Replacements in an antibody against CyaY

An arginine on a helix of the iron donor protein CyaY, from an unclassified Acidobacteriota bacterium, lay at the centre of the site facing this antibody Fv.

Target sequence: MTEQQFRLEAGRALGEALRALVPLAERRGFDLDLQDGVLQLVFDSPAPAKFVASPHGPARQIWISALGRTYRLAWNAEASAFALEGEALPALLERLTLDFLDRHPG

Starting Fv: VH: QVQLVQSGAEVKKPGSSVKVSCKASGGNFRKYGYSWVRQAPGQGLEWMGGIEPKYGLINYAQKFQGRVTITADESTSTAYMELSSLRSEDTAVYYCARDHLIEHALDFWGQGTLVTVSS VL: DIVMTQSPDSLAVSLGERATINCKSSQSLYFSLQGKNLLAWYQQKPGQPPKLLIYWASTRASGVPDRFSGSGSGTDFTLTISSLQAEDVAVYYCQQSVRLLWTFGQGTKVEIK

Folding the sequences together gives this model.
């Protein structure tokens, strides 16, 4: 995938992920922010935390930083999605979010 | 209730620009997205782009990339679309429509703005 | 981009009869995070802006008569008008919102036979 194709698909994927997560954010009460191509999920509860998803041009990947770990999502042309082990960006962010929110909710 | 009121019809020369406004009322402006959809005479609907003011997310259809600029002013609850380098094939009715971010549908539409491009 | 193809391009139906409009997408519209197909139907009467009829493939928007129903999943969707009324003369559009370049079908014109 070319640099130009990567910029277009990464921007699209991050915007789609934000839009996909709006219902969860409203239901569970966390913030979404997409600034300069960097998607952030910001939590106050159960504890202060931030998940960051951003494009990594050299690797042609989207990288997620969450809970002390990094997840590196490569482009899957057949699925037209950035994915890690078959899990696309929106689904992975949802799973990480629910795992975090369900750890001692309250 | 919810209303989207657009600016009036415009007649433009080729090579110029047009900026159409869309004032939203009856709801929380930040809670929704705003899309621009055009319809040439006798033709179907064509999505041009949209903005989600709360998130600063702006997307353009590839066909219009480089010619269209979509902005929003939260203080006036107004979305804007500017189309530059106008050509005769840009003659169309331009609609703004409110994007419901949970339903994923355009739930309210403005009255439309006729833009006529002629020499 | 997801291509949306409607059939037929035009349809003439007698008053009180059933009108059926098909919409096919080039990719699945199923959105697993919400468990919904992100397919909407719009009605555009002559000289008016479009109006939302159906969202999530099968949910009627507020104020839409129950003679309008949507069905289908994945790539194949249907709008049904169970008993066509004179005020239903319009062009109908399907639209996908699963990929960020929102795309419409080409439209189906419904007329009284």
């Amino acid at each position: 995938m070319t640099e130009q194709q990567f910029r277009l698909e990464a921007g699209r994927a991050l915007g789609e992920a934000l839009r996909a997560l709006v219902p969860l954010a409203e239901r569970r009460g966390f913030d979404l922010d997409l600034q300069d191509g960097v998607l952030q999920l910001v939590f106050d509860s159960p504890a202060p935390a931030k998940f960051v998803a951003s494009p990594h041009g050299p690797a042609r990947q989207i990288w997620i930083s969450a809970l002390g770990r990094t997840y590196r999502l490569a482009w899957n042309a057949e699925a037209s999605a950035f994915a890690l082990e078959g899990e696309a960006l929106p689904a992975l962010l949802e799973r990480l979010t629910l795992d975090f929110l369900d750890r001692h909710p309250g | 209730q919810v209303q989207l009121v657009q600016s009036g019809a415009e007649v433009k020369k080729p090579g110029s620009s047009v900026k159409v406004s869309c004032k939203a009322s009856g709801g929380n402006f930040r809670k929704y997205g705003y899309s621009w959809v055009r319809q040439a005479p006798g033709q179907g609907l064509e999505w041009m782009g949209g903005i989600e003011p709360k998130y600063g997310l702006i997307n353009y259809a590839q066909k219009f990339q480089g010619r269209v600029t979509i902005t929003a002013d939260e203080s006036t609850s107004t979305a804007y679309m500017e189309l530059s380098s106008l050509r005769s094939e840009d003659t169309a009715v331009y609609y703004c429509a409110r994007d419901h971010l949970i339903e994923h549908a355009l739930d309210f539409w403005g009255q439309g703005t006729l833009v006529t491009v002629s020499s | 981009d997801i291509v949306m193809t409607q059939s037929p391009d035009s349809l003439a139906v007698s008053l009180g009869e059933r009108a059926t409009i098909n919409c096919k997408s080039s990719q699945s519209l199923y959105f697993s995070l919400q468990g919904k197909n992100l397919l909407a139907w719009y009605q555009q009467k002559p000289g008016q802006p479009p109006k939302l009829l159906i969202y999530w493939a099968s949910t009627r928007a507020s104020g839409v008569p129950d003679r309008f129903s949507g069905s289908g999943s994945g790539t194949d969707f249907t709008l049904t008008i169970s008993s066509l009324q004179a005020e239903d003369v319009a062009v109908y559009y399907c639209q996908q919102s699963v990929r960020l370049l929102w795309t419409f079908g080409q439209g189906t014109k419904v007329e009284i036979k």

Heavy chain (HC) and light chain (LC) residues are numbered sequentially along each chain, not by an antibody scheme; residues without a chain label belong to the target. Every structure and every effect on binding was predicted by computer, not measured. Each mutant was made from the current lead, initially the starting Fv, and compared with it.

Mutant 1. HC H104E replaced a CDR-H3 histidine that hydrogen-bonded to the central arginine, R19, and lay against it. The modelled interface deteriorated, and the replacement was dropped. The glutamate could not be placed reliably. R19 already had two acidic partners, HC E52 and HC D99, so a third may have crowded like charges together.

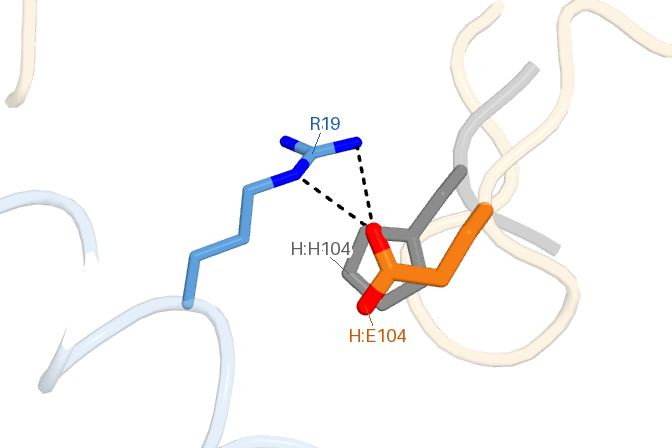
HC H104E near R19, with the old side chain in gray, the new one in orange and target residues in blue. The close-ups each come from a single predicted structure, whose polar contacts are dashed; the text counts only contacts that most of the models share.

Mutant 2. In CDR-L1, LC Q34E altered a glutamine that only grazed P23. The modelled interface was essentially unchanged, so the glutamine stayed. Glutamate rested against P23 but found no charged partner on the target.

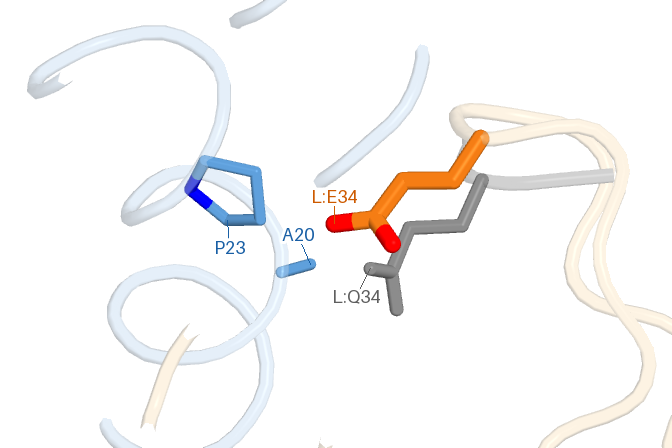
LC Q34E with target A20 and P23.

Mutant 3. HC E52D shortened a CDR-H2 acid that formed a salt bridge with R19. This made little difference to the modelled interface and was not kept. Aspartate preserved the bridge, suggesting that either length could reach the arginine.

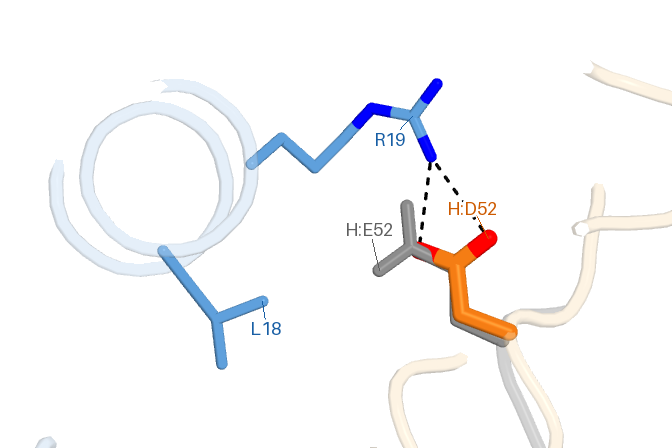
HC E52D beside target L18 and R19.

Mutant 4. HC Y55M removed a CDR-H2 ring nestled against L18, V22 and L32. The modelled interface deteriorated sharply, and tyrosine was retained. The position of the methionine was uncertain. A thin, flexible chain probably could not cover this hydrophobic patch as a broad, rigid ring did.

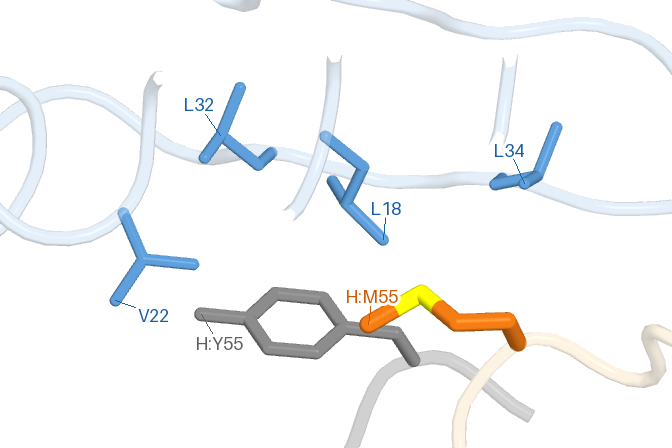
HC Y55M with target L18, V22, L32 and L34.

Mutant 5. HC E52M exchanged the glutamate paired with R19 for an uncharged side chain. The modelled interface improved, making this mutant the current lead. Methionine lay against R19, whose long hydrocarbon stem offers a nonpolar surface. With L18 and V22 nearby, a hydrophobic residue may have suited this spot better than either acid, which would be costly to strip of water.

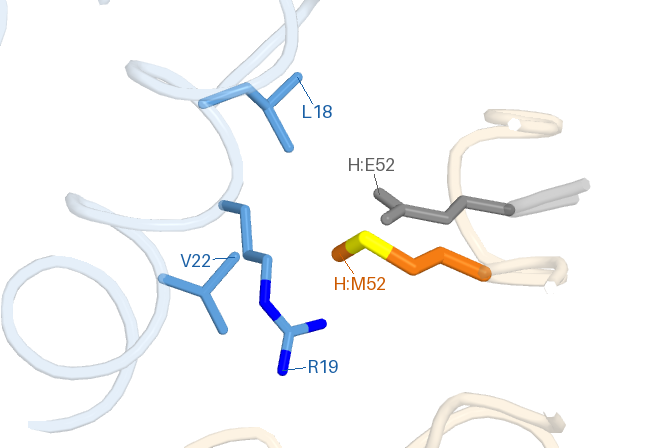
HC E52M among target L18, R19 and V22.

Mutant 6. HC I102L moved the branch point of a CDR-H3 residue resting on P23. The modelled interface held steady, and isoleucine remained. Leucine covered the same proline, apparently just as well. New contacts from HC M52 to L18 and from LC R99 to E9 brought no net benefit.

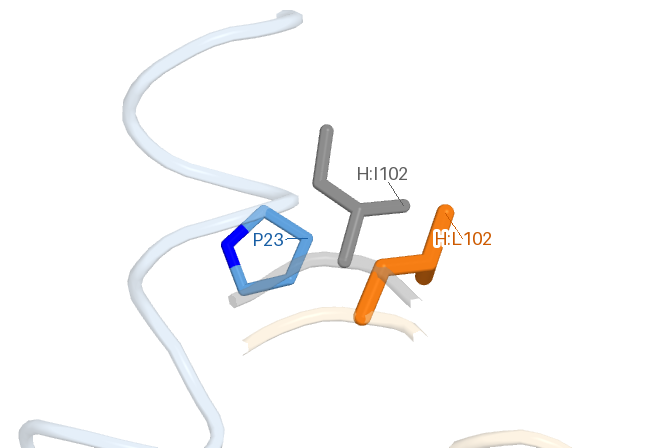
HC I102L at target P23.

Mutant 7. LC L33S trimmed a CDR-L1 leucine that touched A20, L21, P90, A91 and E94. Little changed in the quality of the modelled interface, and the lead kept its leucine. Serine merely brushed E94, so the leucine's contacts seemed to contribute less than their spread suggested.

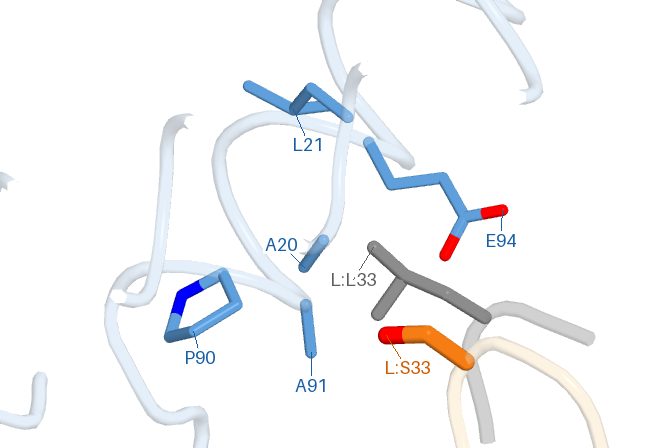
LC L33S with target A20, L21, P90, A91 and E94.

Mutant 8. LC F31Y added a hydroxyl to the CDR-L1 ring lying on A20. The modelled interface neither improved nor deteriorated, and the replacement was set aside. The ring still met A20, while the hydroxyl gained no hydrogen bond to the target.

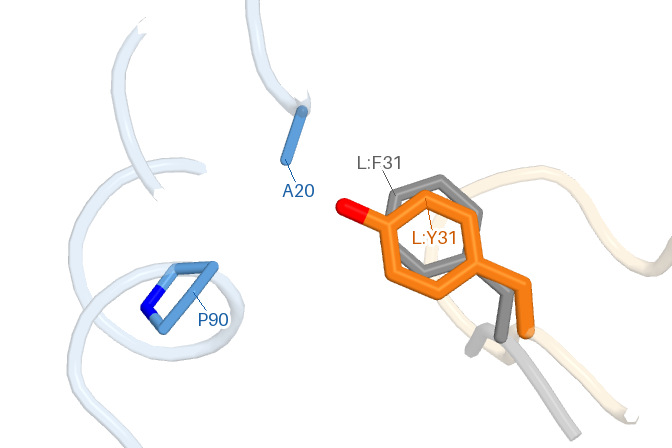
LC F31Y near target A20 and P90.

Mutant 9. HC H104F replaced the histidine, which in the current lead only skimmed R19 and P23. An improvement in the modelled interface followed, and the mutant took over as lead. Phenylalanine pressed against both residues; a larger, nonpolar ring plausibly fitted arginine and proline better than histidine or glutamate. Elsewhere, LC Q34 gained a hydrogen bond to the A20 backbone, and LC R99 settled against E16.

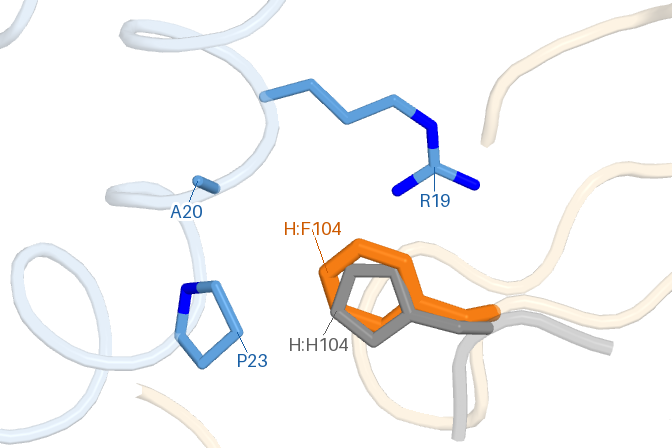
HC H104F with target R19, A20 and P23.

Mutant 10. HC I102F put a ring in place of the isoleucine on P23. The modelled interface was about as good as before, so the lead stood. Phenylalanine also reached E26, HC M52 met V22, and the backbones of HC H100 and HC L101 hydrogen-bonded to R19. These gains may have been offset as LC Q34 lost its bond to A20 and LC W102 left R19.

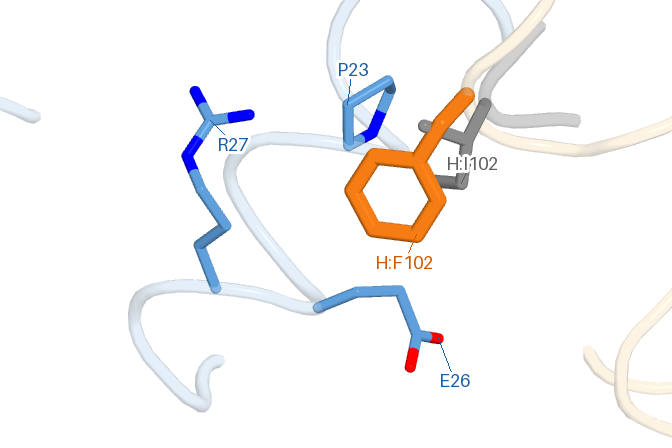
HC I102F near target P23, E26 and R27.

Mutant 11. LC L100I changed a CDR-L3 leucine that leaned on E16 and hydrogen-bonded to it through the backbone. With no clear shift in the modelled interface, leucine was retained. Isoleucine lost the packing but kept the hydrogen bond, which needs no particular side chain and perhaps mattered more.

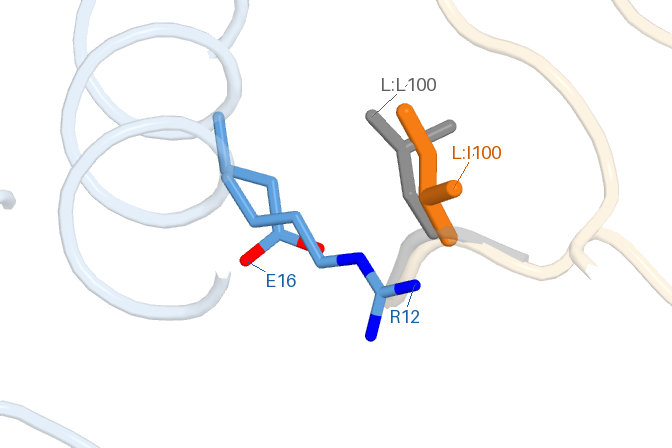
LC L100I with target R12 and E16.

Mutant 12. LC F31L took away the aromatic ring over A20. The modelled interface stayed level, and the replacement was not adopted. Leucine scarcely reached A20, while LC L33 gained contact with L21 and HC L101 lost contact with V22. A ring here appeared dispensable.

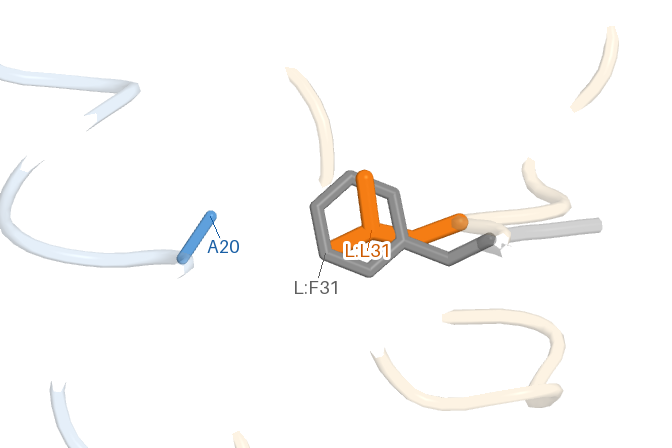
LC F31L at target A20.

Mutant 13. HC M52L replaced the methionine, by then only loosely touching L18, R19 and V22. The modelled interface was much the same, and methionine stayed. Leucine just brushed L18. HC H100 gained a backbone hydrogen bond to R19 and LC L101 met R12, but HC F104 lost P23. The result suggested that nonpolar character counted for more here than exact shape.

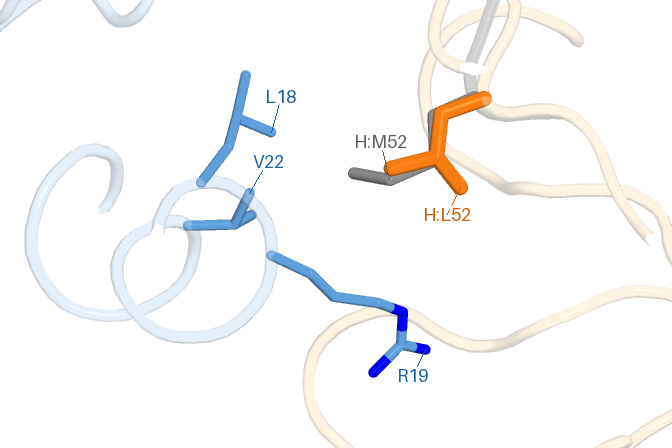
HC M52L among target L18, R19 and V22.

Mutant 14. HC L57F enlarged a CDR-H2 residue lying over G15, where glycine left the helix surface open. No real change in the modelled interface resulted, and the lead was kept. The ring extended to L34, HC M52 met L18, and HC L101 met R19. The contacts did not explain the lack of benefit.

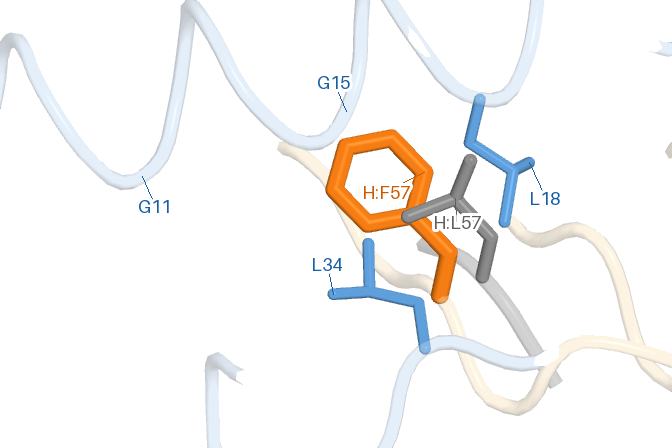
HC L57F with target G11, G15, L18 and L34.

Mutant 15. HC D99E lengthened the CDR-H3 acid that was salt-bridged to R19. The modelled interface deteriorated, so aspartate was kept. The bridge survived and LC L100 gained contact with R19, but LC Q34 lost its bond to A20 and LC R99 its packing against E16. The extra methylene may have nudged the target out of register with the LC loops.

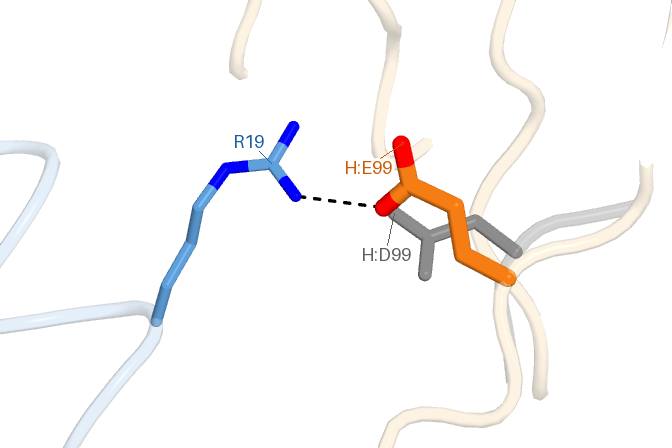
HC D99E at target R19.

Mutant 16. LC Q34E was revisited in a lead carrying HC M52 and HC F104, where the glutamine hydrogen-bonded to the A20 backbone and rested on P23. The modelled interface improved, and this became the current lead. Glutamate gave up the hydrogen bond but stayed on P23 and formed a salt bridge with R27, despite the like charge of E94 nearby. The HC replacements had perhaps brought R27 within reach, since mutant 2 lacked this bridge.

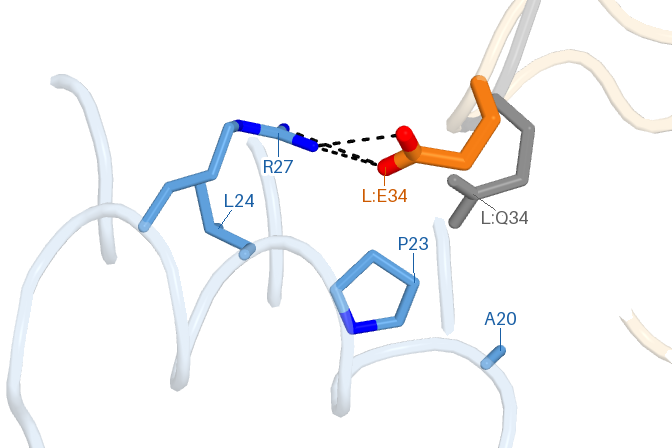
LC Q34E with target A20, P23, L24 and R27.

Mutant 17. LC W102L shrank a CDR-L3 tryptophan that lay against R19. This improved the modelled interface and was carried forward. Leucine made no lasting target contact, but HC L101 closed onto R19 with packing and a backbone hydrogen bond, and LC L100 reached G15. Three salt bridges disappeared: HC K54 with E26, HC D99 with R19, and LC R99 with E16. Removing the bulky ring may have let neighbouring loops settle closer to the helix.

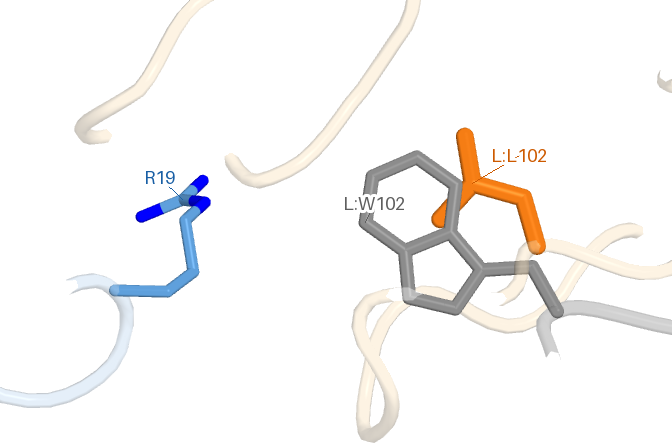
LC W102L near target R19.

The best design combined HC E52M, HC H104F, LC Q34E and LC W102L. Its modelled interface was confidently predicted and greatly improved over that of the starting Fv.

Final Fv: VH: QVQLVQSGAEVKKPGSSVKVSCKASGGNFRKYGYSWVRQAPGQGLEWMGGIMPKYGLINYAQKFQGRVTITADESTSTAYMELSSLRSEDTAVYYCARDHLIEFALDFWGQGTLVTVSS VL: DIVMTQSPDSLAVSLGERATINCKSSQSLYFSLEGKNLLAWYQQKPGQPPKLLIYWASTRASGVPDRFSGSGSGTDFTLTISSLQAEDVAVYYCQQSVRLLLTFGQGTKVEIK

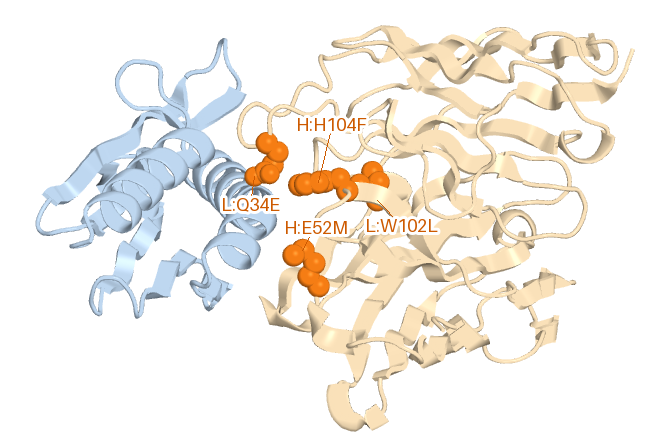
The whole final complex, with the target in pale blue, the binder in pale orange and side chains that differ from the start as orange spheres.

The predictions favored surrounding R19 with mostly nonpolar side chains: methionine or leucine at HC 52, phenylalanine at HC 104, and the leucines at HC 101 and LC 100, whose backbones hydrogen-bonded to R19 and E16, respectively. They also favored tyrosine at HC 55 over the L18, V22 and L32 patch, leucine rather than tryptophan at LC 102, and glutamate at LC 34 once it could reach R27. HC 57, HC 102 and LC 31 accepted other hydrophobic side chains, and LC 33 tolerated even serine.

The replacements to avoid, by these predictions, were methionine at HC 55, glutamate at HC 104 and the longer acid at HC 99. Although the site centred on a positive charge, the models preferred close packing around it to additional acidic partners.